# Swapping residues in an antibody Fv against 4a-hydroxytetrahydrobiopterin dehydratase

The target is 4a-hydroxytetrahydrobiopterin dehydratase from Thermoactinomycetaceae, possibly one domain of it. The site is almost entirely helical, mixing arginines and glutamates with a few hydrophobic side chains.

Target sequence: MKLSRREIENTLARFPGWRWENEALVKTFSFPAYMDGVHFAVRVAEEAERHDHHPDMLISYRNVTVTCTTHDTGGVTQRDVALIERIEQLMQS

Starting Fv: VH: EVQLVQSGAEVKKPGESLKISCKGSGYNFAISLIGWVRQMPGKGLEWMGIIDIDDSDTRYSPSFQGQVTISADKSISTAYLQWSSLKASDTAMYYCARLNQLKGAFEFWGQGTLVTVSS VL: DIVMTQSPDSLAVSLGERATINCKSSQSRQFEFLLAMFLAWYQQKPGQPPKLLIYWGSTRASGVPDRFSGSGSGTDFTLTISSLQAEDVAVYYCQQLLFLQATFGQGTKVEIK

Predicted starting complex, target first:
Amino acid sequence: MKLSRREIENTLARFPGWRWENEALVKTFSFPAYMDGVHFAVRVAEEAERHDHHPDMLISYRNVTVTCTTHDTGGVTQRDVALIERIEQLMQS
Amino acid sequence: EVQLVQSGAEVKKPGESLKISCKGSGYNFAISLIGWVRQMPGKGLEWMGIIDIDDSDTRYSPSFQGQVTISADKSISTAYLQWSSLKASDTAMYYCARLNQLKGAFEFWGQGTLVTVSS
Amino acid sequence: DIVMTQSPDSLAVSLGERATINCKSSQSRQFEFLLAMFLAWYQQKPGQPPKLLIYWGSTRASGVPDRFSGSGSGTDFTLTISSLQAEDVAVYYCQQLLFLQATFGQGTKVEIK
């Protein structure tokens, strides 16, 4: 079920660096080296497969931009929020 | 400092139950992936399974599926490995280890729990 | 199931000489261009838990001496100790992790000749 504006704003407050653009949640992650970003993208892909919910990922040099949306709703759902939680966990040490 | 402290050595008889523990400190245990590894006497390392502490999602090696139970209590930063009925072949050293999922590697290891199962 | 096969099972090397340990993954060839990204190496001394040496195929973990190096491509990987020291006597394991499924090699024992 597509989230309301208020629900998206509450989500963004929980996850620093994520933004709401074009009916998607978007964040750019930066790394010391290109291959660090590639390793990150592969781990995000594994999480996406586990949850059967897949983001778009753009690798631009040392940056990886992750775009999460639920295509069949045309917007952001709780599935996107759940995936973001898993992605942020990858960045925790 | 990141630490994993395991429960003490166990001497058991076949058919008995057992639950051993792995307590984490020095990091956010609640968002951790904790794996269990068996090492039989004089043998190599065998991955048994892994638990995501956050949601208790658990994955088992095919060789250990149905043979053991992996669980956690995140309120006390503790993961568990459990047998309902021990066999002599369960005699081994058991390690817990924290996975760094991004690196794909176990960076931090417990000291090990020796389990001896004999008549 | 993925099998990681190490060779040799044991290796005797003179102090200061090079030790080479091989690890082969049974993983499908269609994934072979990614397999190095999922490979780690561990050192285990008697009575101690394993210690991470290498991850991502060739990246040394913090505090690991630069005489340890990892390399490889496809399904074949190598751990090299460029100048064996007395404290390097241990059993070495490769490990691969994909989709939260880990597999260890059977181990290679390294001894002083």

Nothing here is measured: structures and outcomes alike are computed by a prediction model. HC and LC mark the binder's heavy and light chains, numbered sequentially rather than by an antibody scheme. Residues without a chain label belong to the target.

## Design 1: HC Gln101→Met and LC Phe38→Asp

Pairing HC Gln101→Met with LC Phe38→Asp underperforms the start in silico. Originally, HC Gln101 hydrogen-bonds to Glu47, and LC Phe38 rests against Val42 and Arg43. The variant has no reliable pose, but losing either the polar amide or the aromatic packing could be costly.

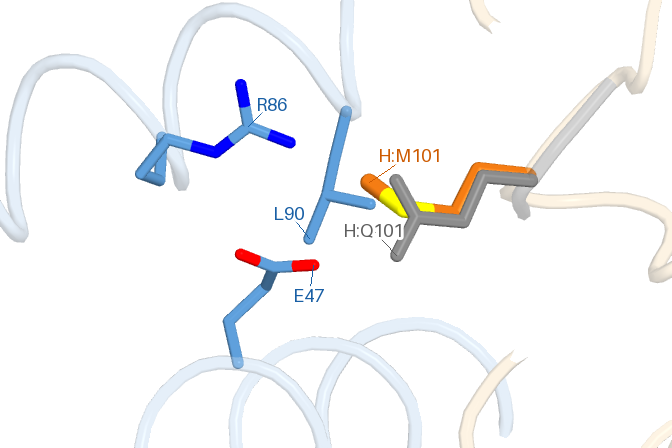
HC Gln101→Met overlaid on the earlier pose near Glu47, Arg86 and Leu90, with the old side chain gray, the new one orange and target residues blue. Only one of the repeated predictions is pictured each time, with dashes for its possible hydrogen bonds; the discussion ignores those that don't recur across predictions.

## Design 2: HC Asp54→Trp and HC Gly104→Glu

With HC Asp54→Trp and HC Gly104→Glu, the modelled interface deteriorates. In the start, HC Asp54 only grazes Arg86 and Gln89, and HC Gly104 just reaches Arg43. Both swaps add bulk and alter charge, but the pose is too uncertain to show what matters.

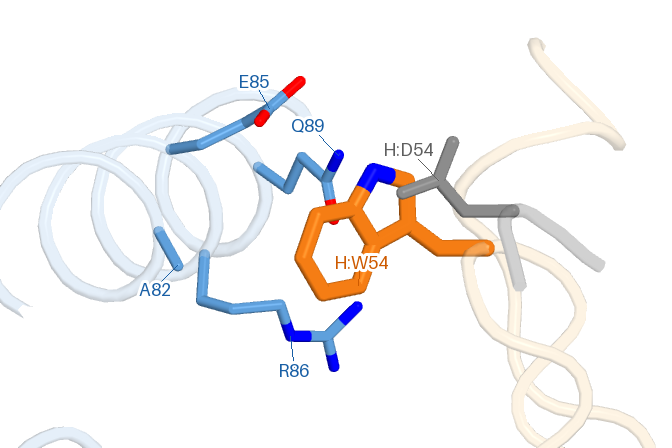
HC Asp54→Trp beside Glu85, Arg86 and Gln89.

## Design 3: LC Phe38→Tyr and LC Leu100→Pro

LC Phe38→Tyr plus LC Leu100→Pro is inferior to the start by the score. One adds a hydroxyl to the ring lying against Val42 and Arg43; the other replaces the leucine touching Arg50. Proline may distort the loop, though the model cannot place this variant confidently.

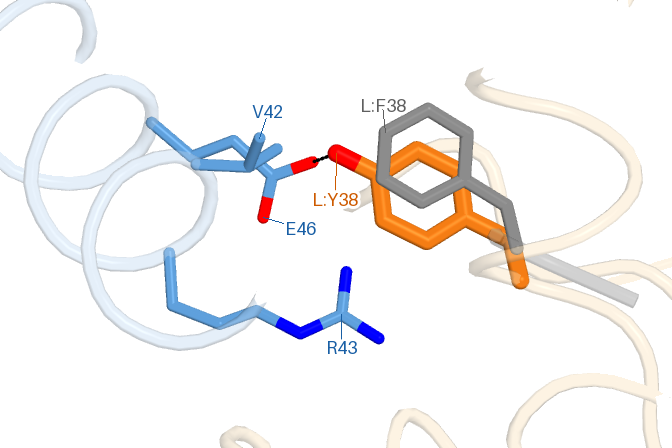
LC Phe38→Tyr with Val42, Arg43 and Glu46.

## Design 4: HC Gly104→Asn

HC Gly104→Asn alone makes the starting Fv less likely to bind, by the model. The glycine hardly touches Arg43, and no dependable pose emerges with asparagine, so the contacts don't explain the loss.

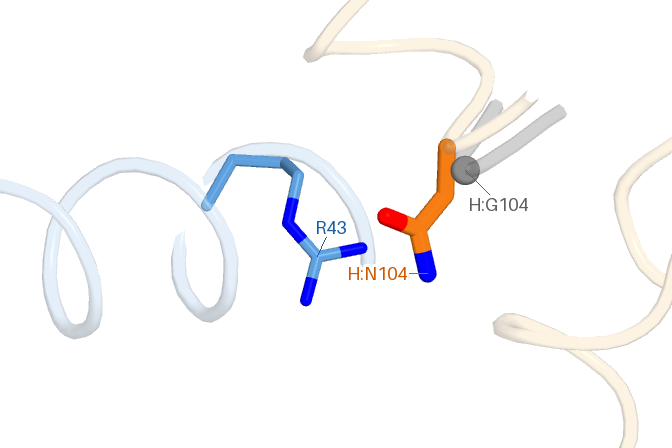
HC Gly104→Asn next to Arg43.

## Design 5: HC Ile31→Leu and HC Leu102→Glu

Together, HC Ile31→Leu and HC Leu102→Glu underperform in silico. The starting HC Ile31 leans on Gln89 and Gln92, while HC Leu102 sits against Phe40 and Arg43. The new contacts are uncertain, but burying a carboxylate beside Phe40 could cost more than Arg43 repays.

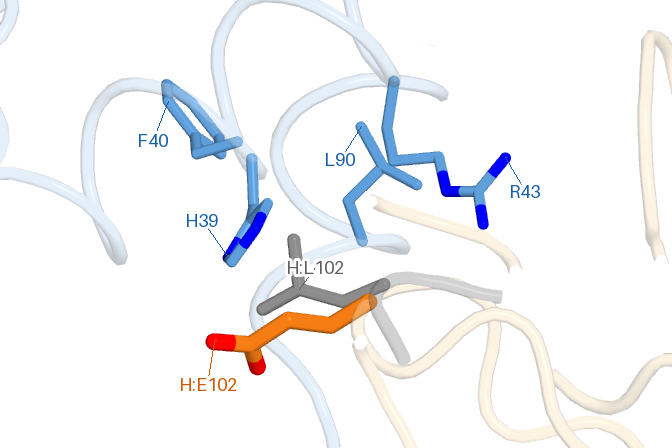
HC Leu102→Glu overlaid on the earlier pose near Phe40, Arg43 and Leu90.

## Design 6: LC Phe99→Tyr

LC Phe99→Tyr is level with the start by the score and is not kept. Either ring lies against Glu46 and Glu49, and the backbone hydrogen bond to Glu46 persists, so the hydroxyl seems to add little. Elsewhere, HC Asp54 approaches the similarly charged Glu85.

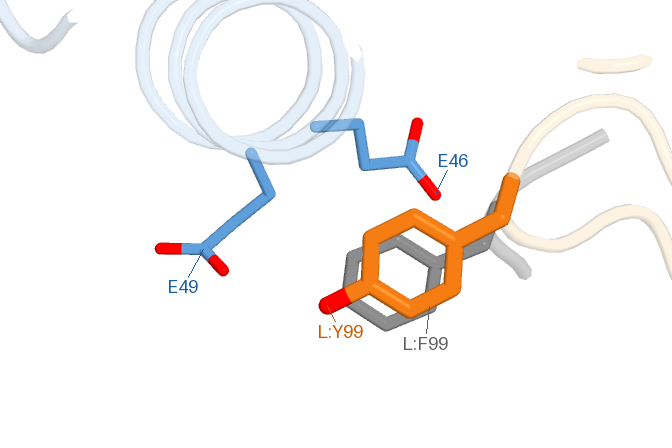
LC Phe99→Tyr alongside Glu46 and Glu49.

## Design 7: HC Ile31→Ser

After HC Ile31→Ser, the Fv performs about the same in silico, so the start remains the best design so far. Serine gives up the packing against Gln89 and only brushes Gln92, suggesting that those contacts contribute little. HC Asp54 again nears Glu85.

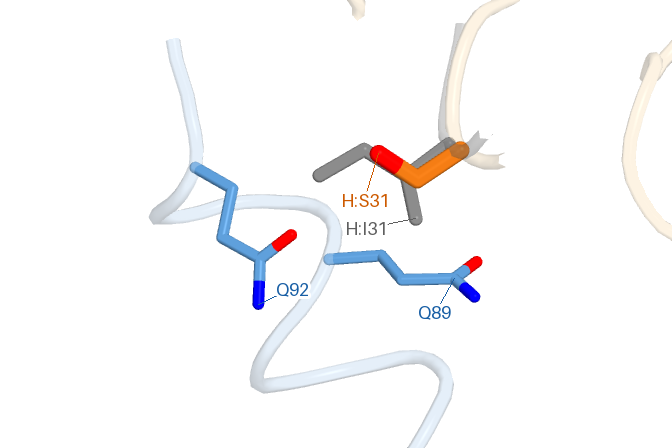
HC Ile31→Ser near Gln89 and Gln92.

## Design 8: HC Leu102→Gly and LC Leu100→Ile

The modelled interface deteriorates with HC Leu102→Gly and LC Leu100→Ile. Glycine removes the side chain covering Phe40, while isoleucine reshapes the one touching Arg50. Lost hydrophobic packing is a plausible cause, but there is no trustworthy pose to check.

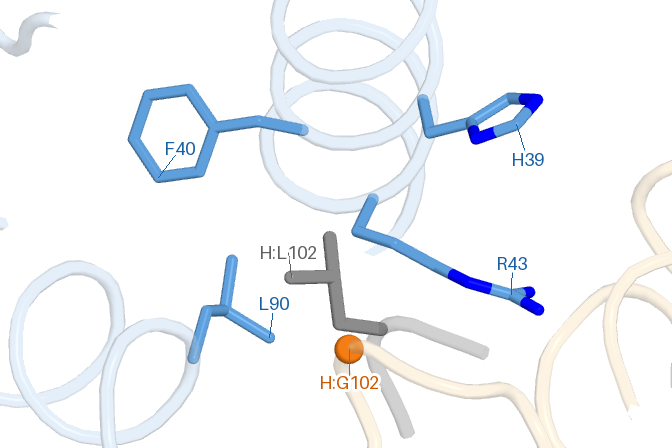
HC Leu102→Gly among His39, Phe40, Arg43 and Leu90.

## Design 9: HC Asp54→Glu

HC Asp54→Glu leaves the Fv about as likely to bind, by the model, and is dropped. Aspartate skims Arg86 and Gln89, whereas the longer glutamate lies near Glu85, acid beside acid, without gaining a salt bridge.

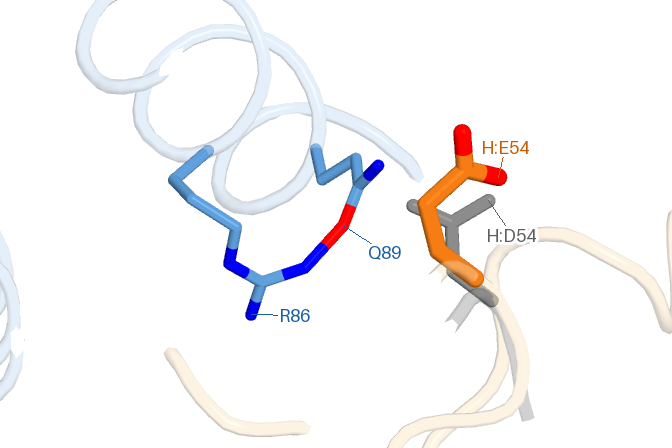
HC Asp54→Glu with Arg86 and Gln89.

## Design 10: HC Arg98→Phe and LC Phe99→Met

By the score, HC Arg98→Phe with LC Phe99→Met is inferior to the start. HC Arg98 scarcely reaches Ser93, while LC Phe99 covers Glu46 and Glu49. Arginine at the base of CDR-H3 often supports the loop, so the damage could be indirect, but the variant's placement is unresolved.

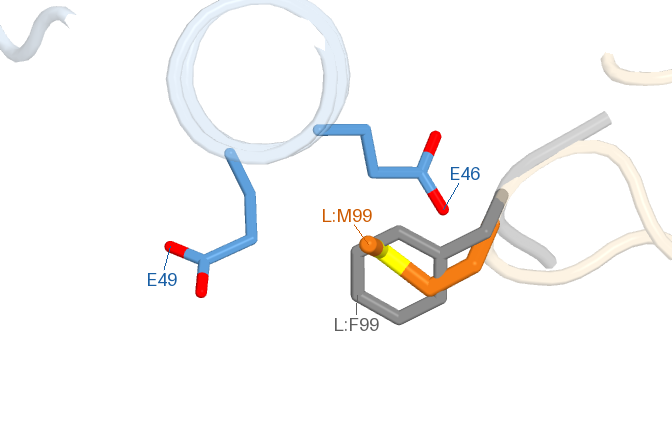
LC Phe99→Met beside Glu46 and Glu49.

## Design 11: HC Leu102→His and LC Phe99→Leu

Combining HC Leu102→His and LC Phe99→Leu underperforms in silico, with no convincing pose. A polar ring replaces the leucine on Phe40, and a smaller side chain replaces the ring on Glu46 and Glu49. This design cannot separate their effects.

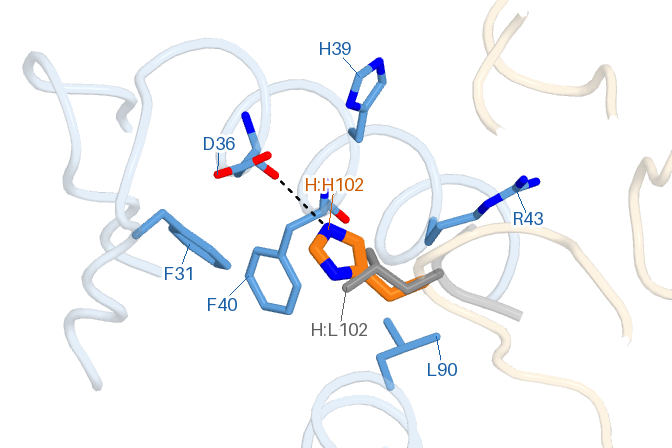
HC Leu102→His with His39, Phe40, Arg43 and Leu90.

## Design 12: LC Met37→Ser

With LC Met37→Ser, the modelled interface improves, making this the best design so far. Methionine simply rests against His39 and Val42. Serine keeps the Val42 contact, hydrogen-bonds to His39 and adds a backbone hydrogen bond to Arg43, while LC Trp56 gains packing against Asp36. A small polar residue probably lets CDR-L1 settle closer to this helix.

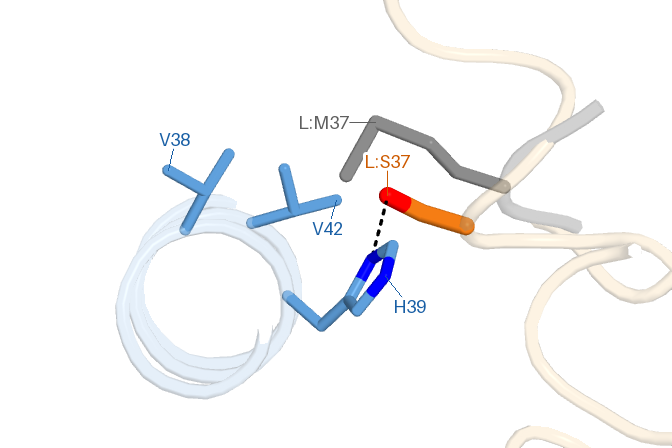
LC Met37→Ser near Val38, His39 and Val42.

## Design 13: HC Gln101→Lys

Added to design 12, HC Gln101→Lys makes no real difference by the score and is not kept. The hydrogen bond to Glu47 becomes a salt bridge, and Leu90 stays in contact. However, the new positive charge sits near Arg50 and Arg86, which may cancel the benefit.

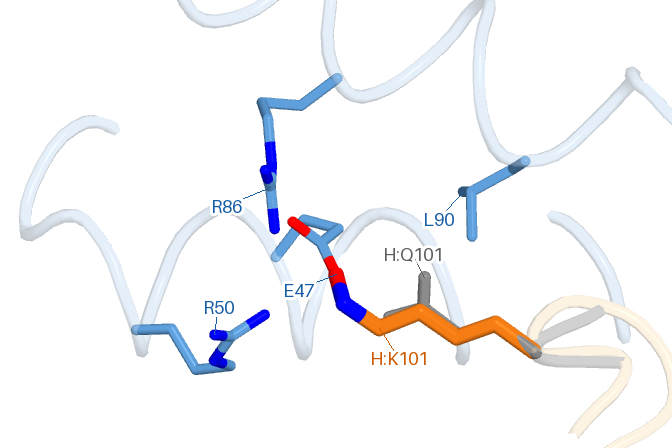
HC Gln101→Lys amid Glu47, Arg50, Arg86 and Leu90.

## Design 14: HC Gln101→Arg and LC Phe99→Leu

HC Gln101→Arg with LC Phe99→Leu outperforms design 12 in silico, and both carry forward. Like lysine, arginine forms a salt bridge with Glu47 and lies near Arg50, but it also reaches Gln89 and makes a backbone hydrogen bond with Ser93. LC Leu99 holds on to Glu46 and lets go of Glu49.

Elsewhere, HC Asp52 gains a salt bridge to Arg50, HC Lys103 gains a backbone hydrogen bond to Arg43, and LC Phe38 shifts from Arg43 to Glu46. Arginine's reach may help, but neither swap is tested alone.

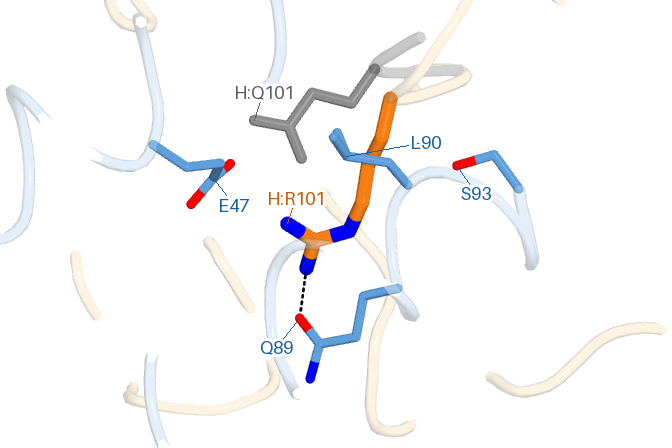
HC Gln101→Arg with Glu47, Gln89, Leu90 and Ser93.

## Design 15: HC Asp54→Tyr and HC Gly104→Asn

Adding HC Asp54→Tyr and HC Gly104→Asn makes the Fv more likely to bind than design 14, by the model, and both are kept. HC Asp54, by now hydrogen-bonded to Gln89, gives way to a tyrosine that hydrogen-bonds to Glu85 and lies along Arg86. A neutral donor plausibly suits this mixed-charge patch.

HC Asn104 presses against Arg43, which loses its backbone hydrogen bonds with HC Arg101 and HC Leu102 but gains a hydrogen bond with LC Ser37. LC Leu34 also meets Val42. The same asparagine underperforms in design 4, so either its new surroundings accommodate it or tyrosine outweighs its cost.

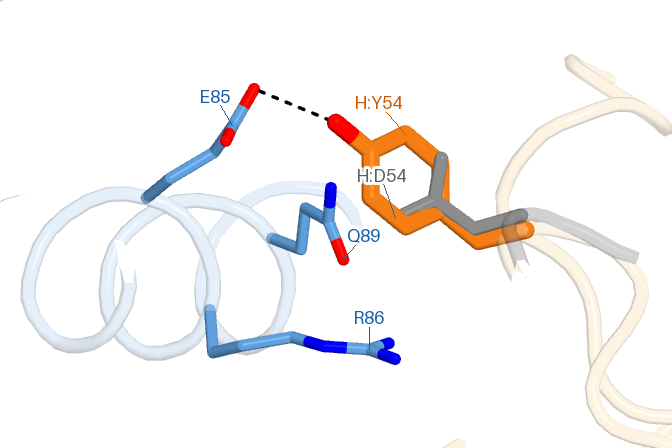
HC Asp54→Tyr beside Glu85, Arg86 and Gln89.

## Design 16: HC Arg101→Gln and LC Trp56→Asn

HC Arg101→Gln plus LC Trp56→Asn is inferior to design 15 by the score. Glutamine reduces the Glu47 salt bridge to a hydrogen bond and loses the bond to Gln89. LC Asn56 still touches His39 and now hydrogen-bonds to Arg43, but lacks tryptophan's contact with Asp36. LC Leu34 also leaves Val42, and LC Ser37 loses its newly gained bond to Arg43. The new polar contacts apparently fail to cover these losses.

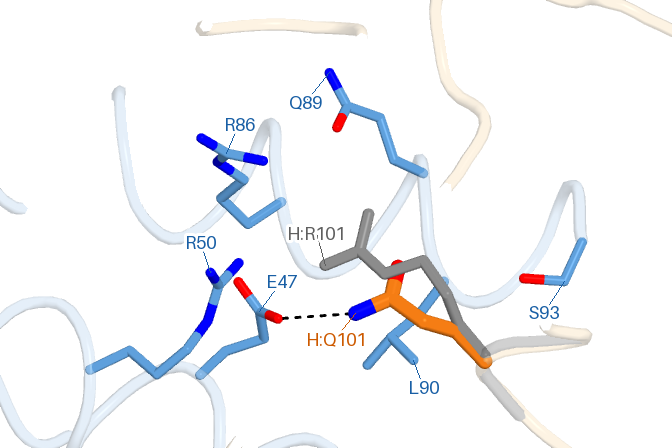
HC Arg101→Gln near Glu47, Arg50, Gln89 and Ser93.

## The resulting Fv

Design 15 is the best overall, far superior to the start by the score, with a confidently predicted interface. It carries HC Asp54→Tyr, HC Gln101→Arg, HC Gly104→Asn, LC Met37→Ser and LC Phe99→Leu.

Final Fv: VH: EVQLVQSGAEVKKPGESLKISCKGSGYNFAISLIGWVRQMPGKGLEWMGIIDIYDSDTRYSPSFQGQVTISADKSISTAYLQWSSLKASDTAMYYCARLNRLKNAFEFWGQGTLVTVSS VL: DIVMTQSPDSLAVSLGERATINCKSSQSRQFEFLLASFLAWYQQKPGQPPKLLIYWGSTRASGVPDRFSGSGSGTDFTLTISSLQAEDVAVYYCQQLLLLQATFGQGTKVEIK

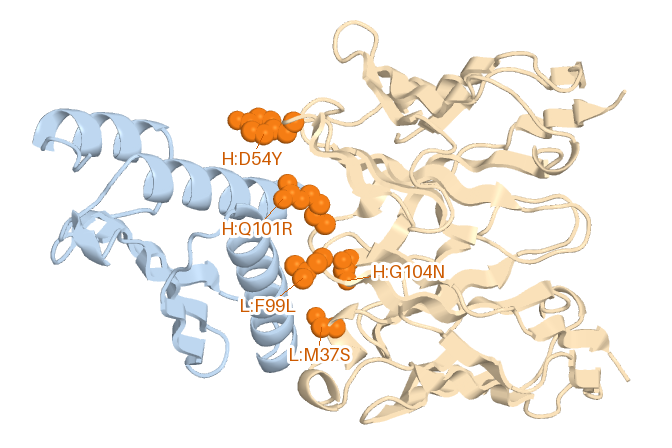
The final complex, with the target pale blue, the binder pale orange and side chains that differ from the start as orange spheres.

## What this target wants

Along the helix bearing His39, Val42 and Arg43, the predictions favor a small hydrogen-bonding residue at LC 37, the only gain traced to a single swap. Around it, LC Leu34, LC Phe38 and LC Trp56 supply packing. LC 99 grips Glu46 with a backbone hydrogen bond whether it is phenylalanine, tyrosine or leucine.

Across the charged patch, the favored model places HC Asp52, HC Asp55 and HC Asp57 against Arg50 and Arg86. It has arginine at HC 101 for Glu47, and tyrosine at HC 54 for Glu85, though each arrives with a partner swap. Positive charge alone at HC 101 brings no predicted gain, and asparagine at HC 104 is supported only in combination.

The predictions also favor keeping HC Leu102 against Phe40: every design that makes it charged, polar or tiny underperforms, albeit always alongside another swap. With the same caveat, avoid replacing LC Phe38 or LC Trp56. HC Ile31 looks more forgiving, accepting serine at little predicted cost.